Target: Chromosomal replication initiator DnaA C-terminal domain-containing protein, from Pseudomonadota: MKEYIFKQYTENICTHLGIESSDLFVKSREAGVVEARQLLFYLCHDKRQMKFTEIKSYADKVGLVQDVSNIAHAVHSFKAKVDKDPDLLHIIQKLNKIEH
Starting binder, an 84-residue minibinder: QKKRKGIIGFMIKNIEKRLKKLVSSEEAKRKTEEAARILYGDMSKAEKERVRRLMREIYESASEENKAKVKKVAESAEILVGRQ

Modelled complex:
């Protein structure tokens, strides 16, 4: 179920980046937190084929209010970074694990 | 060397911060600082093994209450060790 996958990605990101899920869901201007949100949206869209509207629905439920256009921008911005950085690709591959 | 802004630098900063909160001895804190310094750079094979040894020593020195948390931080460090 896509919502379960969204929650699992949230947990994986928070665990390995060393933040709390509440830190991820508060609108922070800290670059690491901004990029962590972009990473969450990127994994959902690129690896799990979630539509931007579906991602928005799940983010709304956890209090992370984002326009669909902002989610799309975050995914495209993060994908551009991934395309240039093999270290970042490695980290994404490790975070893309979903527990059954 | 690559700039470590963004997620990779954020991970390393938070690895160091979390480990310092989980350990009490000055020796464990110094090992934590050394591991973070090595993680920021390009790592030789020997430096990768040094980080792994430091993380094991930090884990062994942690209280039983904190060992599970240290193990989780060590998993994040291993993701970084395995990059390249």
């Amino acid at each position: 179920m896509k919502e379960y996958i969204f929650k699992q990605y949230t947990e994986n990101i928070c665990t390995h980046l060393g933040i709390e899920s509440s830190d991820l869901f508060v609108k922070s201007r800290e670059a690491g937190v901004v990029e962590a949100r972009q990473l969450l949206f990127y994994l959902c869209h690129d690896k799990r084929q979630m539509k931007f509207t579906e991602i928005k629905s799940y983010a709304d439920k956890v209090g992370l209010v984002q326009d669909v256009s902002n989610i799309a921008h975050a995914v495209h911005s993060f994908k551009a970074k991934v395309d240039k950085d093999p270290d970042l690709l490695h980290i994404i591959q490790k975070l893309n694990k979903i527990e059954h | 060397q690559k700039k470590r802004k963004g997620i990779i630098g954020f991970m390393i900063k938070n690895i160091e911060k979390r480990l310092k909160k989980l350990v009490s001895s000055e020796e464990a804190k110094r090992k934590t600082e050394e591991a973070a310094r090595i993680l920021y750079g390009d790592m030789s094979k020997a430096e990768k093994e040094r980080v792994r040894r430091l993380m094991r020593e930090i884990y062994e020195s942690a209280s039983e209450e904190n060992k599970a948390k240290v193990k989780k931080v060590a998993e994040s460090a291993e993701i970084l060790v395995g990059r390249q």

None of these binders has been made or tested in a lab; the structures are computed, and every effect on binding is a prediction.

## Design 1: F10S

Problem: F10 sits in the binder's helix 1, and this change swaps its large aromatic ring for a small polar serine. Good or bad for binding?

Solution: Neither good nor bad; predicted binding is about level, so the starting design stays the incumbent. F10 lies against the target's L17, I19 and G32, while S10 keeps only L17. The binder's N14 also trades its hydrogen bond to the backbone of L17 for ones to the backbones of T15 and H16. Those new bonds may offset the lost packing.

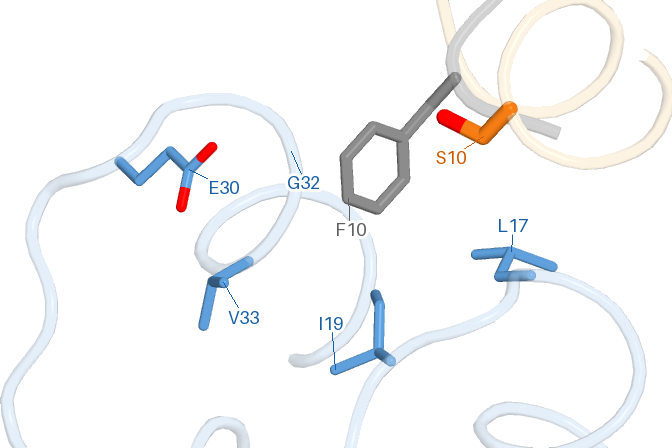
F10S in close-up, with the old side chain in gray, the new one in orange and the target's L17, I19 and G32 among the residues in blue. Dashes in these pictures mark polar contacts in a single prediction; the text goes by what most predictions agree on, which may be fewer bonds.

## Design 2: F10I

Problem: Same helix 1 position, but now phenylalanine becomes isoleucine, which is smaller yet still greasy. What happens to binding?

Solution: It likely stays put, and the incumbent is unchanged. I10 holds on to the target's L17 and G32 but gives up I19. The binder's I7 loses its backbone hydrogen bond to E35, and R18 no longer rests on G18. The contacts alone would suggest a loss, so they don't fully explain the flat prediction.

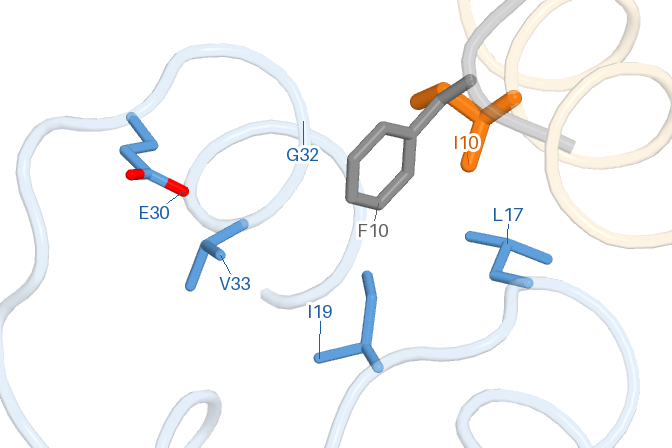
F10I beside the target's L17, I19 and G32.

## Design 3: E75K

Problem: E75 is in the binder's helix 4, and this change flips its charge from negative to positive. Does the variant retain less affinity for the target than the incumbent?

Solution: No, it is predicted to retain about the same, and the incumbent stays. E75 only grazes the target's H16, and K75 finds no lasting partner. With so little contact at stake, even a charge reversal probably has little to act on.

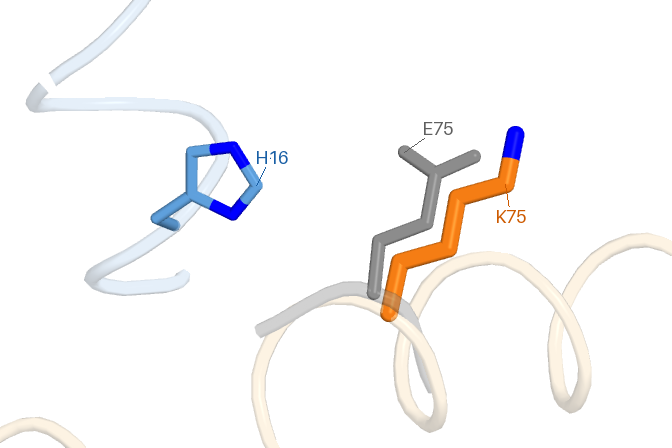
E75K near the target's H16.

## Design 4: I7K

Problem: I7 is in helix 1, and this change replaces its greasy side chain with a long, charged lysine. What verdict would you give it?

Solution: Unfavourable; predicted binding drops by a large margin, and the incumbent stays. I7 nestles among the target's L17, E35, L39 and F78, and its backbone hydrogen-bonds to E35. With K7, the model finds no reliable placement for the residue. A likely reason is that a charged group is costly to bury among greasy neighbours.

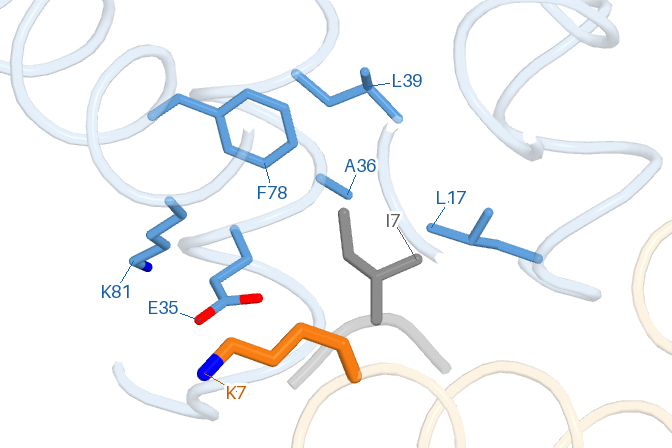
I7K laid onto the earlier design's pose, with the target's L17, E35, L39 and F78.

## Design 5: K72Q

Problem: K72 is in helix 4, and here the charged lysine becomes a neutral, polar glutamine. Does that strengthen the binding of the binder to the target?

Solution: Yes, binding is predicted to get better, and K72Q is carried forward in the new incumbent. K72 has only a glancing touch with the target's T15, whereas Q72 rests firmly against it. An uncharged polar side chain probably suits this small polar neighbour better. As the only change, it earns the predicted gain itself.

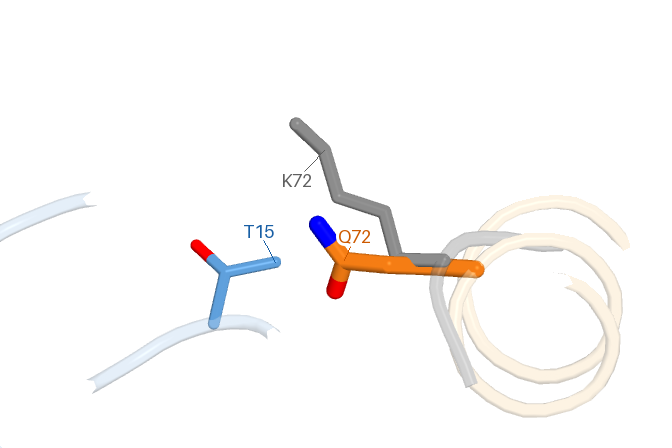
K72Q beside the target's T15.

## Design 6: M11S/R18H/R83K

Problem: Three changes land together: M11S and R18H in helix 1, and R83K in helix 4. Is the variant predicted to strengthen or weaken binding to the target?

Solution: Predicted to weaken it, and heavily; the incumbent stays. M11 covers the target's H16, L17 and I91, but S11 only brushes the first two. H18 still touches G18 but loses R18's hydrogen bond to the backbone of T15. K83 keeps the contacts of R83, including the salt bridge with D87. The losses therefore show up mainly at 11 and 18, though the trio can't be separated.

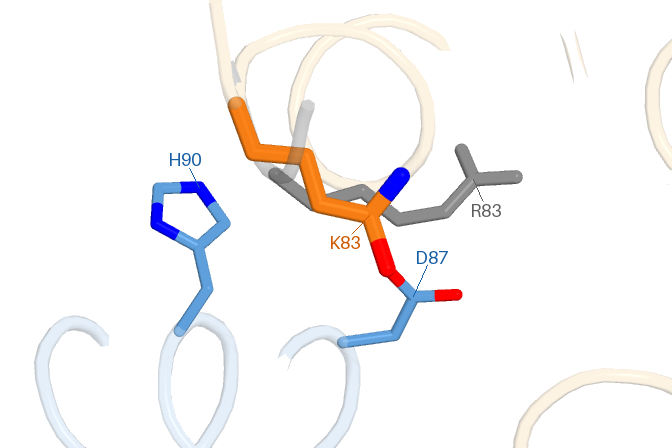
R83K, one of the three changes, beside the target's D87 and H90.

## Design 7: F10L/N14W

Problem: Both changes are in helix 1: F10 becomes a leucine, and the small polar N14 becomes a bulky tryptophan. Good or bad for binding?

Solution: Bad, by prediction, and the incumbent stays. L10 keeps all of F10's contacts, with L17, I19 and G32 of the target. W14 gains packing on L17, but its hydrogen bond moves from the backbone of L17 to that of T15. Nearby, the binder's K13 loses its salt bridge with E30. The bulk of tryptophan may be disturbing its surroundings, but the pair was only tried together.

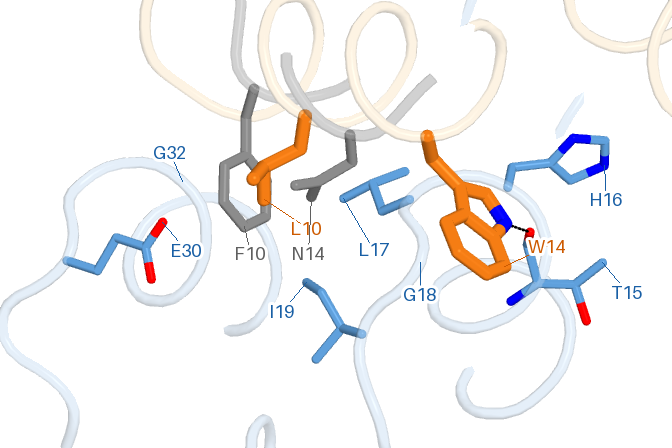
F10L/N14W among the target's T15, L17, G18, I19 and G32.

## Design 8: I7M

Problem: Back to position 7 in helix 1, where isoleucine now becomes methionine, a longer and more flexible greasy residue. What happens to binding?

Solution: It likely stays put, so the incumbent keeps I7. M7 still packs against the target's L17, E35 and L39, swapping F78 for A36. That fits a simple reading: one greasy side chain stands in for another.

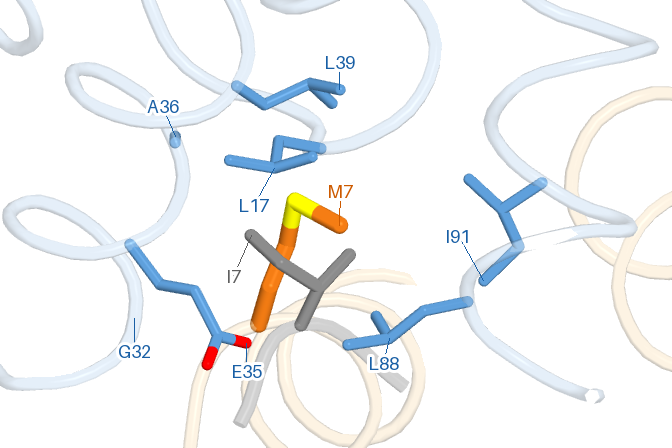
I7M with the target's L17, E35, A36 and L39.

## Design 9: I7V/R83Q

Problem: Here I7 in helix 1 is trimmed to valine, and R83 in helix 4 becomes a neutral glutamine. Does the variant retain less affinity than the incumbent?

Solution: Yes, it is predicted to retain less, and the incumbent stays. V7 remains well packed, on the target's L17, E35, A36 and L39. Q83 fares differently: R83 had a salt bridge with D87 and packing on D87 and H90, and only a faint touch on H90 survives. Losing the positive charge opposite D87 is a plausible cause, though the pair leaves some doubt.

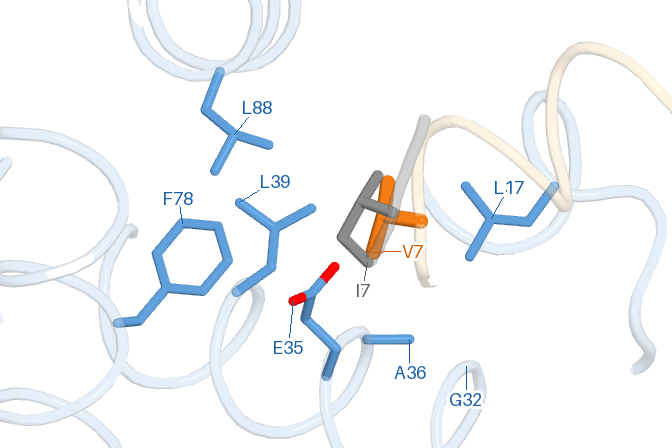
I7V, one of the two changes, with the target's L17, E35, A36 and L39.

## Design 10: I7M/I79V

Problem: I7M returns, this time joined by I79V, which shortens a greasy side chain in helix 4. What verdict would you give the pair?

Solution: Unfavourable; binding is predicted to go down, and the incumbent stays. I79 packs on the target's H16, I91 and K94, while V79 keeps only K94, along with its backbone hydrogen bond to H90. Since I7M alone came out flat against this same incumbent, the smaller side chain at 79 is the likelier cost.

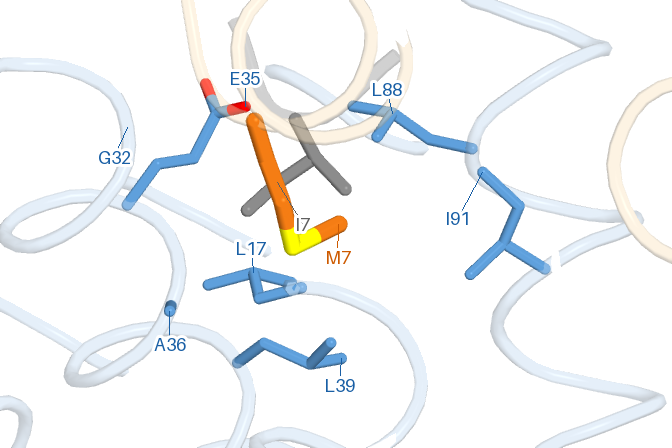
I7M, one of the two changes, with the target's L17, E35, A36 and L39.

## Design 11: I7V/Y40R/G82T

Problem: I7V comes back with two partners, Y40R in helix 2 and G82T in helix 4. Does the trio strengthen the binding of the binder to the target?

Solution: Yes, it is predicted to strengthen binding, and all three changes move into the new incumbent. V7 keeps the target's L17, L39 and F78 and has a backbone hydrogen bond to E35. Residue 40 has no lasting contact with the target before or after. G82 barely meets H90, while T82 hydrogen-bonds to it. That new polar contact may help, but the credit belongs to the three together.

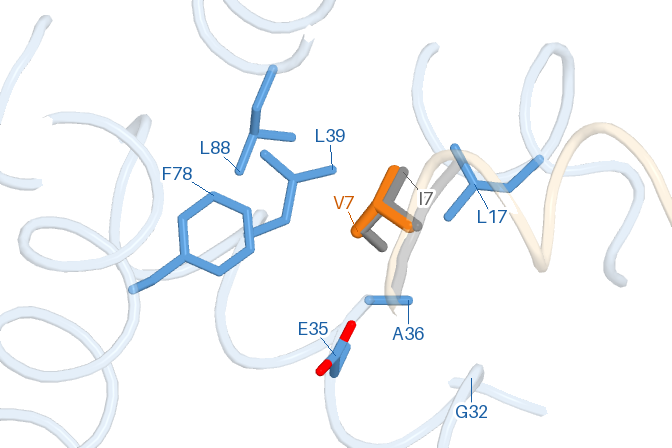
I7V, one of the three changes, with the target's L17, E35, L39 and F78.

## Design 12: V7A/I79G

Problem: Two greasy positions shrink at once: V7 in helix 1 to alanine, and I79 in helix 4 to glycine. Is the variant predicted to strengthen or weaken binding?

Solution: Predicted to weaken it by a large margin; the incumbent stays. V7 fills space by the target's L17, L39 and F78, and I79 covers H16 and K94. Neither replacement settles into a trustworthy position in the model. Too little greasy surface is probably left, though the two can't be told apart.

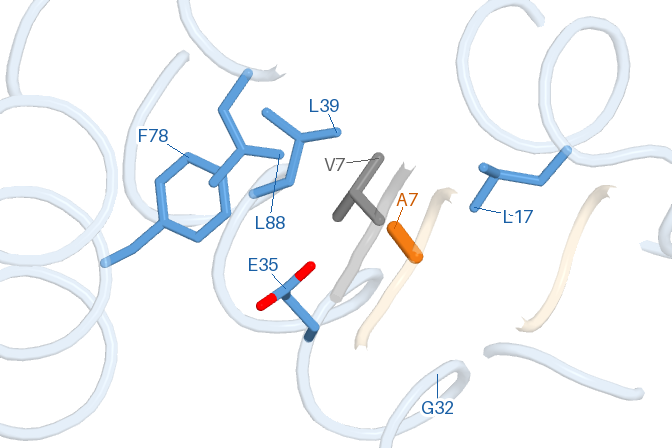
V7A, one of the two changes, with the target's L17, E35, L39 and F78.

## Design 13: R4K/F10P

Problem: R4, in the loop before helix 1, becomes lysine, while F10, within that helix, becomes proline. Good or bad for binding?

Solution: Bad, and predicted to be far worse, so the incumbent stays. R4's salt bridge with the target's D85 disappears, and P10 keeps L17 but loses I19 and G32. V7's backbone hydrogen bond to E35 goes too. Proline tends to disrupt helices, which may explain the wider damage, but R4K could contribute.

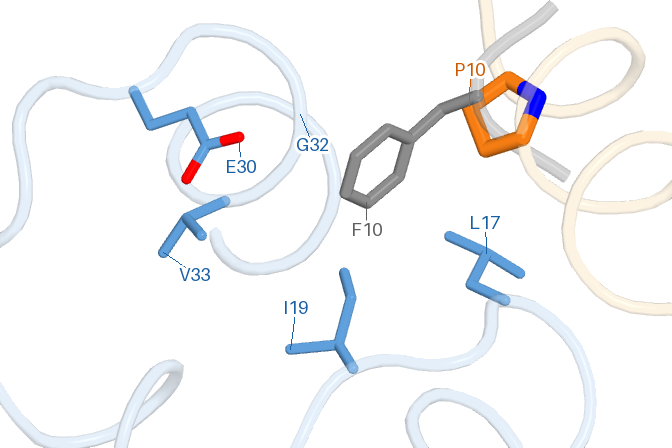
F10P, one of the two changes, with the target's L17, I19 and G32.

## Design 14: F10L/R83F

Problem: F10L appears again in helix 1, now with R83F, which puts an aromatic ring in place of a positive charge in helix 4. What happens to binding?

Solution: It likely goes down, and the incumbent stays. L10 holds the target's L17 and G32 without I19. F83 still packs on H90 but has no salt bridge with D87, and a ring can't replace that charge. This is a reasonable suspect, not an isolated one.

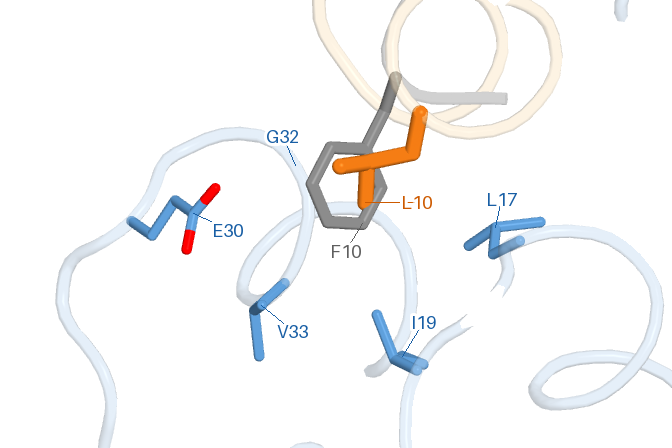
F10L, one of the two changes, with the target's L17, I19 and G32.

## Design 15: R83E/Q84F

Problem: At the end of helix 4, R83 turns from positive to negative, and Q84, in the loop just after, becomes a phenylalanine. Does the variant retain less affinity than the incumbent?

Solution: Yes, predicted binding is worse, and the incumbent stays. F84 gains packing on the target's H90 and Q93, but E83 has no lasting contact where R83 had D87 and H90. An acid near D87 would probably be repelled, and the new aromatic contacts don't make up for it.

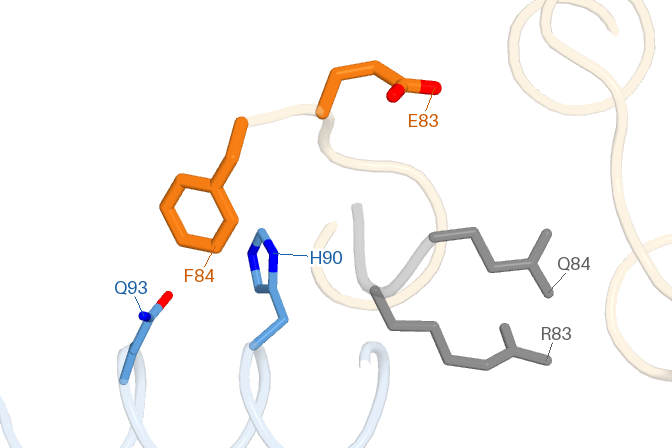
R83E/Q84F near the target's H90 and Q93, with the old binder laid onto the new pose.

## Design 16: Q1N/F10L

Problem: Q1, in the opening loop, becomes the slightly shorter asparagine, alongside F10L in helix 1. What verdict would you give the pair?

Solution: Favourable; binding is predicted to go up, and both changes join the new incumbent. Residue 1 touches nothing on the target either way. L10 keeps I19 and G32 but drops L17, while V7 gains E35 and A36, and I8 gains L88. The smaller leucine may let its neighbours settle closer, but the pair shares the credit.

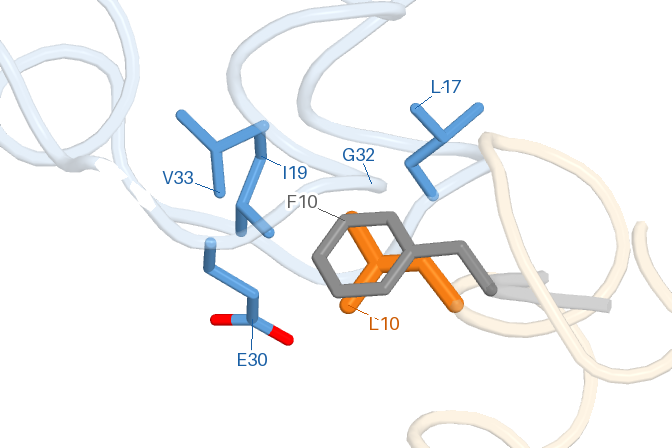
F10L, one of the two changes, with the target's L17, I19 and G32.

## Design 17: L80E

Problem: L80 is in helix 4, and this change turns a greasy leucine into a negatively charged glutamate. Does it strengthen the binding of the binder to the target?

Solution: No, binding is predicted to get much weaker, and the incumbent stays. L80 makes only light contact with the target's I91, but E80 ends up close to D87, another negative charge. Repulsion between the two is the likely reason.

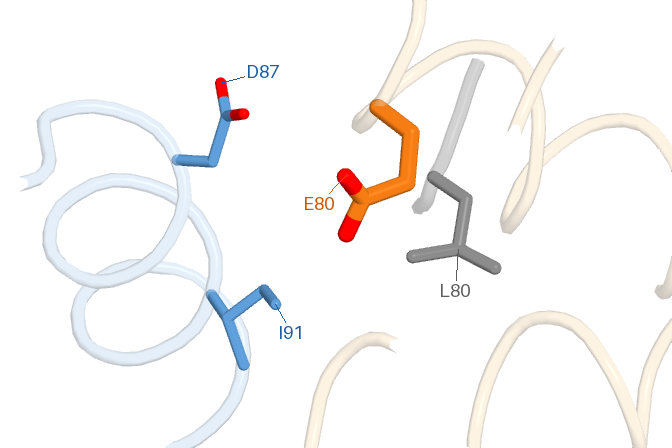
L80E with the target's D87 and I91.

## Design 18: N1R/R18K/R83E

Problem: Three charge-related changes come together: N1R in the opening loop, R18K in helix 1 and R83E in helix 4. Is the variant predicted to strengthen or weaken binding?

Solution: Predicted to weaken it, by a large margin, so the incumbent stands. R1 finds no partner on the target. K18 barely reaches T15, losing R18's hydrogen bond to that residue's backbone and its packing on G18. E83 gives up every contact R83 had with D87 and H90. Reversing the charge opposite D87 probably hurts, but the share of each change is unknown.

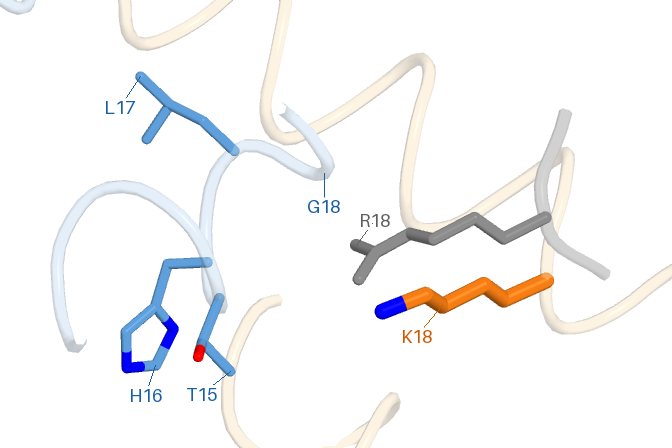
R18K, one of the three changes, with the target's T15 and G18.

## The design that comes out ahead

The best design overall is the Q1N/F10L variant, which also carries K72Q and I7V/Y40R/G82T. Its binding is predicted to be far better than the starting design's.

Final binder: NKKRKGVIGLMIKNIEKRLKKLVSSEEAKRKTEEAARILRGDMSKAEKERVRRLMREIYESASEENKAKVKQVAESAEILVTRQ

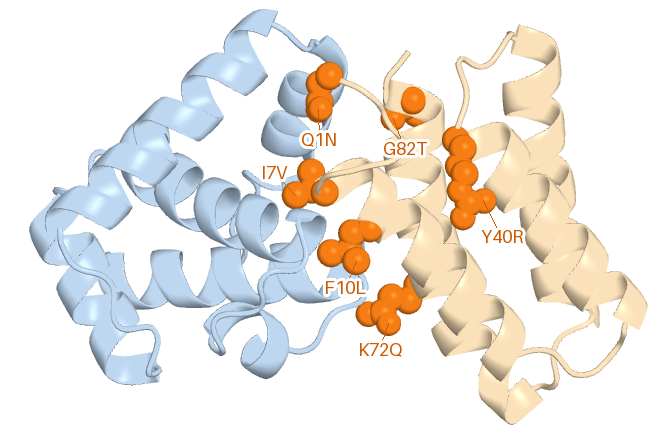
The whole final complex, with the target in pale blue, the binder in pale orange and the side chains that differ from the start as orange spheres.

## What this target wants from a binder

The predictions favor a greasy helix 1 face with a polar, positively charged rim. Position 7 needs a mid-sized greasy side chain by the target's L17 and E35: isoleucine, methionine and valine all serve, lysine fails badly, and alanine fails in a pair. Position 10 is forgiving. Phenylalanine, serine and isoleucine come out level, and leucine appears in both better and worse combinations; proline is the one to avoid, though it was only tried with R4K.

On helix 4, keep isoleucine at 79, where smaller residues appear only in weaker designs. Glutamine at 72 suits T15, and threonine at 82 offers H90 a hydrogen bond, although its benefit was never isolated.

Charge matters around D87. Keep arginine at 83: glutamine, phenylalanine and glutamate all lose the salt bridge and all sit in weaker designs. Lysine keeps it, so that design's loss may come from elsewhere. Avoid an acid at 80. Arginine at 18 also looks worth keeping for its bond to the backbone of T15, but its replacements were only tested in company.